# Changing a minibinder against phosphopantetheine adenylyltransferase

The target is phosphopantetheine adenylyltransferase from Alphaproteobacteria: MEKIGVYPGSFDPIHKGHIDVVNRALRFVDKLYIAVADSPHKNPLFTLNERKDMIDNEFSNSSSIEVVAFDNLLVEFAKSLNAKVIVIGLRVVSDFEYEFQMVGMNRQLNSEIETVFLMADAQRQSISSNFIRDIARLDGDISNFTTDYVSSKLKEKFNN

The starting design is a 63-residue minibinder: HFTRSERRLVAILYRLARRAVEEGDKDKLYYLDERADLIAMFLGVDLAELEDEVVDEALAEVN

The binder's first helix lies against the target's E97, Y98 and M105. Its second helix meets hydrophobic target residues, including L74, I88 and M102, and charged ones, including K42, R91 and E99. Its third reaches the target's H41.

All structures and binding outcomes here are computational estimates, and none has been measured. Each variant changes the running best, initially the starting design, and is compared with it.

## R to E at position 8

What does reversing this first-helix charge do? The variant is expected to be a weaker binder and is dropped. The binder's R8 forms a salt bridge with the target's E97. With E8 no reliable pose emerges, plausibly because like charges now face each other.

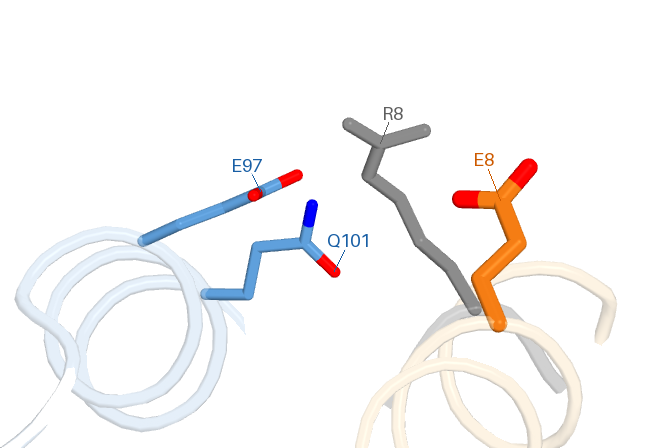
R to E at position 8 near target E97 and Q101, with the old side chain gray, the new orange and target residues blue. These views use one predicted model apiece and draw its polar contacts as dashes; some don't hold up in repeat predictions, and the text doesn't count them.

## D to P at position 37

How does proline fare in the second helix? A weaker binder is expected, so D37 stays. This residue forms a salt bridge with the target's K42. Proline lacks the charge and tends to disrupt helices, either of which could explain the variant's uncertain placement.

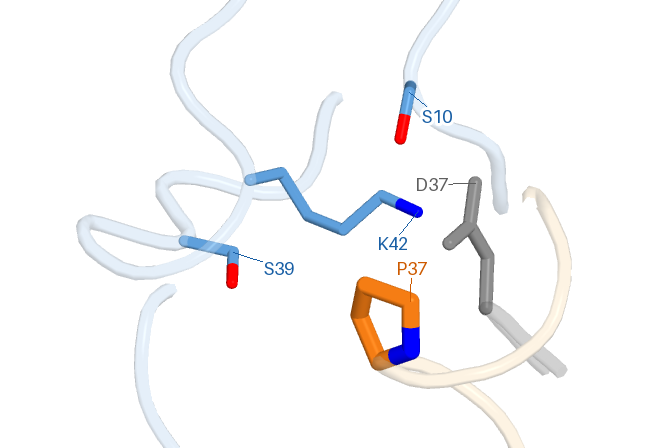
D to P at position 37, laid onto the earlier pose, near target S10, S39 and K42.

## E to Y at position 49

What about a ring here in the third helix? It is expected to give a weaker binder and is not kept. The binder's E49 only grazes the target's H41, and the variant has no dependable pose. So faint a contact does not explain the result.

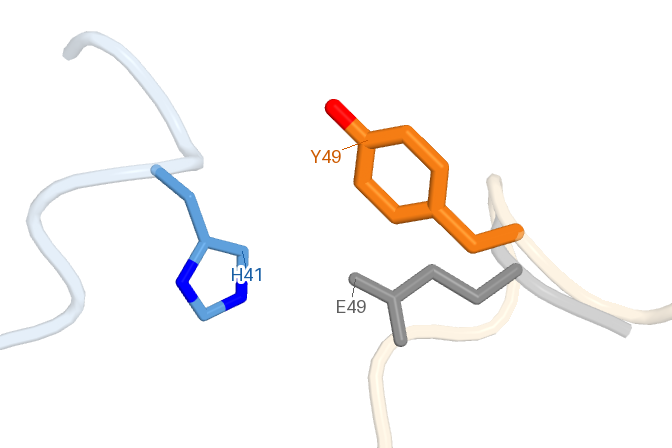
E to Y at position 49 near target H41.

## R to M at position 35 and D to S at position 37

What follows from neutralizing both second-helix residues? The expectation is a weaker binder, and the starting design stands. The binder's R35 hydrogen-bonds to the target's G89 backbone and pairs with its E99, while D37 pairs with its K42. Losing these salt bridges may explain the uncertain pose, but neither change is isolated.

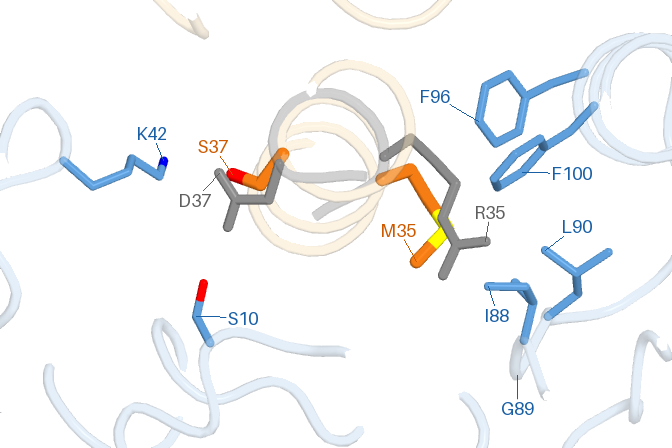
R to M at position 35 and D to S at position 37 near target K42, I88 and G89.

## I to T at position 39

How does a hydroxyl suit this second-helix position? The variant is expected to be a stronger binder and becomes the running best. The binder's I39 barely reaches the target's M102, whereas T39 hydrogen-bonds to its Y98, so a small polar group seems better used here.

The binder's E34 also gains a salt bridge with target R91, and R35 a backbone hydrogen bond with target Y98, although F42 leaves target I88.

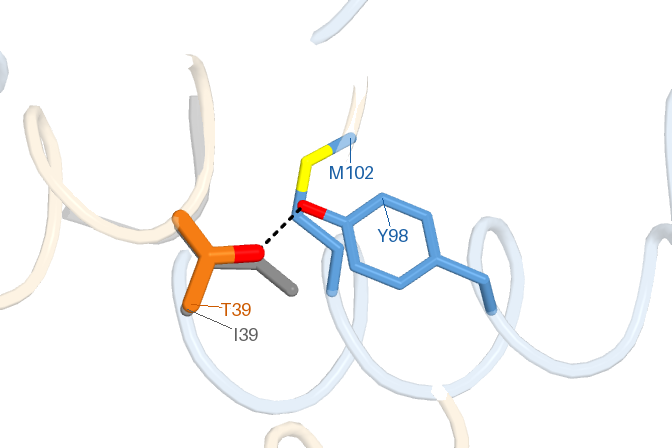
I to T at position 39 near target Y98 and M102.

## V to Y at position 45 and E to M at position 51

What do these third-helix changes do together? They are expected to make a stronger binder, and both carry forward. The binder's V45 only brushes target H41, while Y45 rests against S39 and H41. E51 has no lasting partner, while M51 meets target Y98. Added packing may help, though the credit cannot be divided.

Elsewhere, the binder's F42 regains target I88, D52 pairs with target K42, and D46 stops packing against target H41.

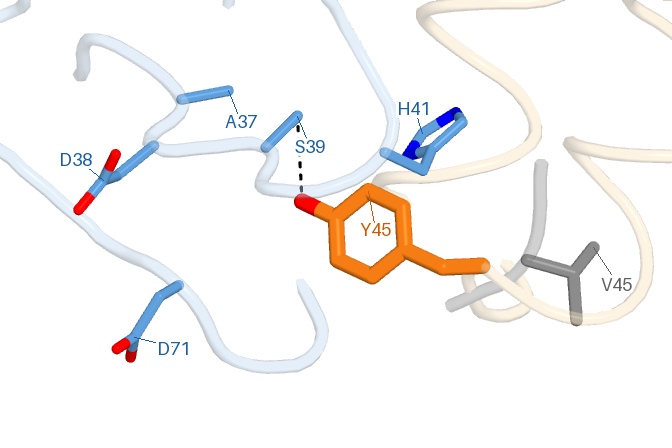
V to Y at position 45 near target S39 and H41.

## M to L at position 41

Can leucine stand in for this second-helix methionine? The variant is expected to be a weaker binder, so M41 remains. L41 keeps contact with the target's A37 and F70 and the backbone hydrogen bond with its L74, but loses P8 and G9. The longer, unbranched methionine probably reaches further into this pocket.

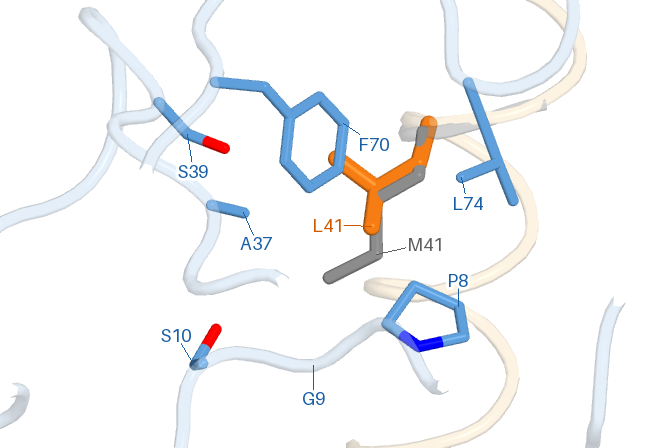
M to L at position 41 near target P8, G9, A37, F70 and L74.

## F to S at position 42

What happens with serine next door? A weaker binder is expected, and the change is discarded. The binder's F42 nestles among the target's L74, I86, I88, M102 and N106, whereas S42 only skims the area. It likely leaves a largely hydrophobic pocket unfilled, which new contacts with target Q101 and D95 elsewhere do not offset.

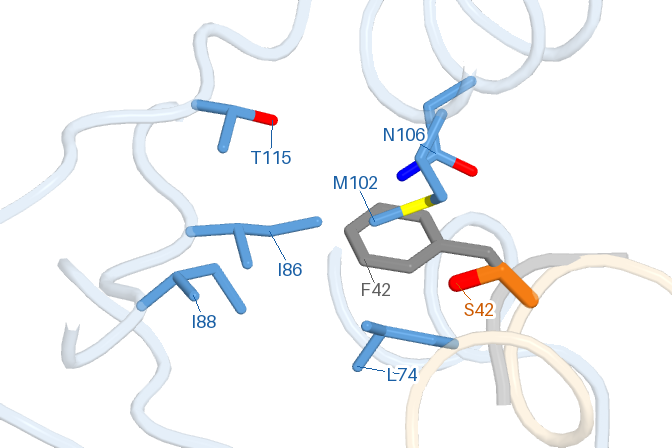
F to S at position 42 near target L74, I86, I88, M102 and N106.

## Y to S at position 30 and Y to R at position 31

How does replacing both second-helix tyrosines turn out? This is expected to be a much weaker binder, so both tyrosines stay. Y30 lies against target N130 and F131 and hydrogen-bonds to D134. Y31 covers target R91 and V93 and hydrogen-bonds to S94 and E99. The variant cannot be placed reliably, perhaps from losing both packing and polar contacts, but each change's share is unknown.

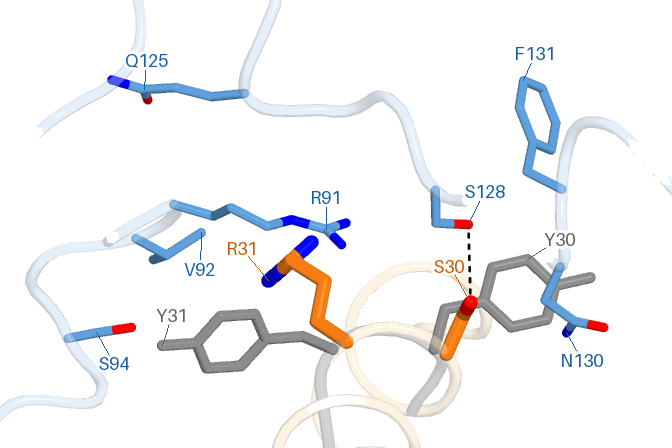
Y to S at position 30 and Y to R at position 31 near target R91, S94, N130 and F131.

## D to E at position 37

Does the length of this acid matter? The variant is expected to bind about as well, and the running best keeps D37. E37 preserves the salt bridge with target K42, packs against it and adds a hydrogen bond to target S10. Considering the proline and serine variants too, charge seems more important than length.

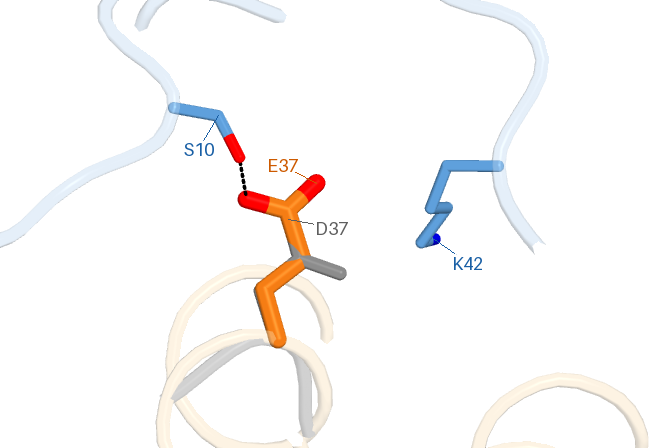
D to E at position 37 near target S10 and K42.

## T to Q at position 39

What does a longer polar side chain do here? It is expected to yield a much weaker binder, and T39 is retained. Threonine hydrogen-bonds to target Y98, while the glutamine variant has no trustworthy pose. Since the compact isoleucine was also accommodated, glutamine may simply reach too far.

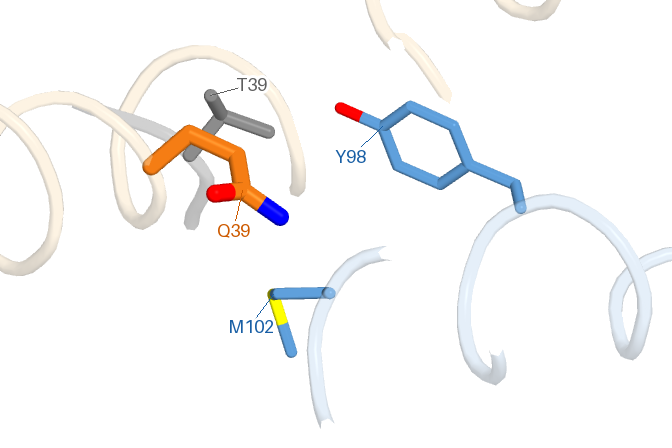
T to Q at position 39 near target Y98 and M102.

## V to F at position 10

How does a larger residue fare at this first-helix position? The variant is expected to be a stronger binder and takes over as the running best. Neither residue steadily touches the target. Meanwhile the binder's E6, Y31 and L38 lose packing against target M105, E99 and M102, respectively. The contacts do not explain the gain.

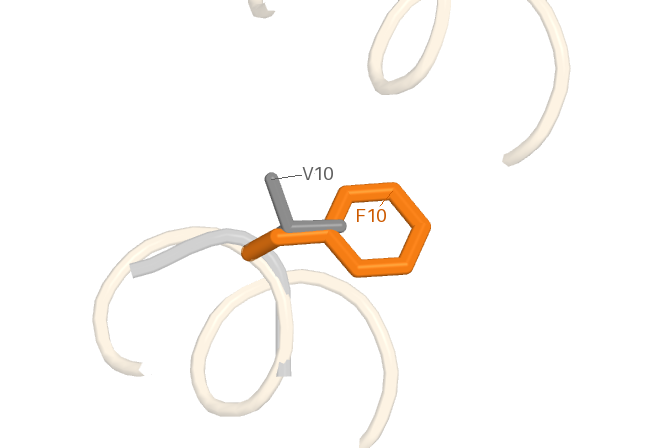
V to F at position 10, with no target residue close enough to draw.

## Y to D at position 14

What about an acid one turn further along? Expected binding is essentially unchanged, and Y14 stays. Neither side chain has a persistent target contact, which may be why the position tolerates such different chemistry.

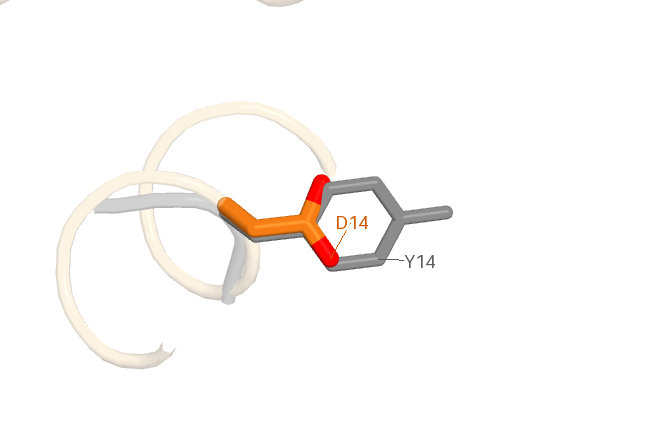
Y to D at position 14, with no target residue close enough to draw.

## D to Y at position 52

What comes of swapping this third-helix acid for a ring? A stronger binder is expected, making this the running best. D52 both packs and forms a salt bridge with target K42, while Y52 only packs, perhaps favorably covering the lysine's hydrocarbon chain. The binder's Y45 also gains a hydrogen bond to target S39, which may contribute, while E49 stops packing against target H41.

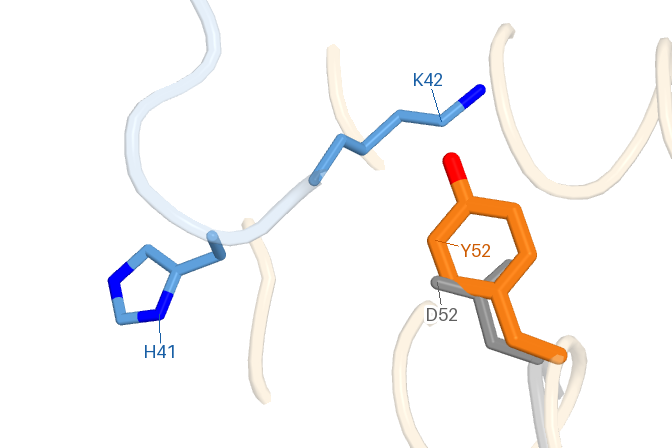
D to Y at position 52 near target H41 and K42.

## Y to N at position 45 and E to R at position 49

How does this third-helix pair fare? The variant is expected to be a weaker binder, and neither change is kept. N45 loses the tyrosine's hydrogen bond to target S39 and its packing against S39 and H41. R49, like E49, hardly meets H41. Despite added packing elsewhere, the lost ring is a plausible cause, though the charge reversal could also matter.

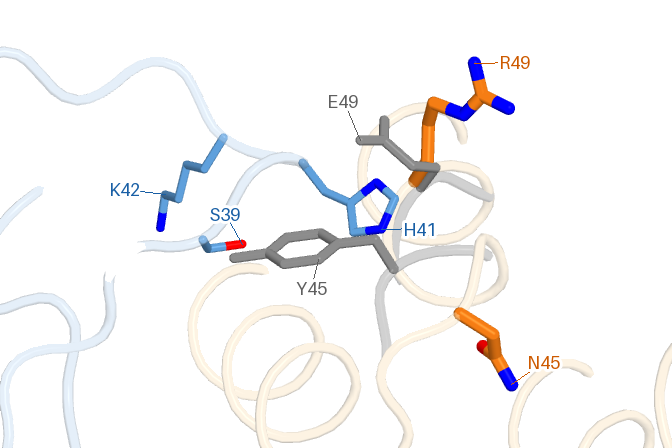
Y to N at position 45 and E to R at position 49 near target S39, H41 and K42.

## L to D at position 9 and M to S at position 51

What if these first- and third-helix residues turn polar? A much weaker binder is expected, so both changes are dropped. The binder's L9 sits against target Y98, Q101 and M105, while M51 now only brushes Y98. No convincing pose is found. Burying a charge at position 9 could be costly, but that change is not tested alone.

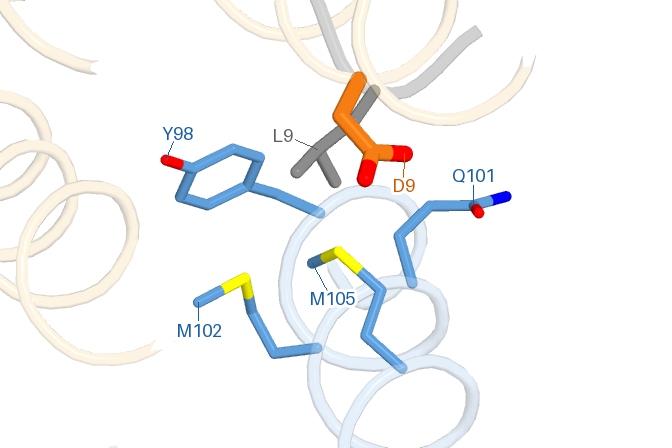
L to D at position 9 near target Y98, Q101, M102 and M105.

## The final design and what the target wants

The overall best carries F10, T39, Y45, M51 and Y52: HFTRSERRLFAILYRLARRAVEEGDKDKLYYLDERADLTAMFLGYDLAELMYEVVDEALAEVN

It is expected to be a much stronger binder than the starting design, and its interface is modelled with confidence.

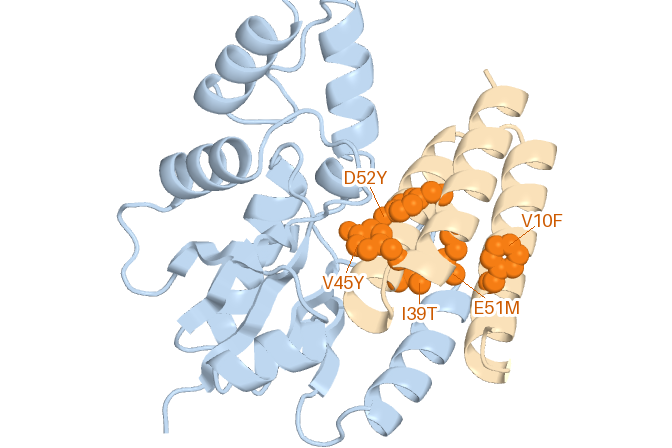
The final complex, with the target pale blue, the binder pale orange and changed side chains as orange spheres.

The predictions favor a second helix with long, flexible M41 reaching target P8 and G9, bulky F42 filling the pocket by target L74 and M102, and compact T39 hydrogen-bonding to target Y98. They also favor an acid at position 37 facing target K42, and Y52 against that same lysine. F10 is favored for reasons the contacts leave open.

Evidence from paired changes supports Y30 and Y31 for packing and hydrogen bonds, positive R35 by target E99, hydrophobic L9 by target Y98 and M105, and aromatic Y45 by target S39 and H41.

The predictions argue against an acid at position 8, proline at 37, glutamine at 39 and tyrosine at 49, and against shortening the hydrophobic side chains at 41 and 42.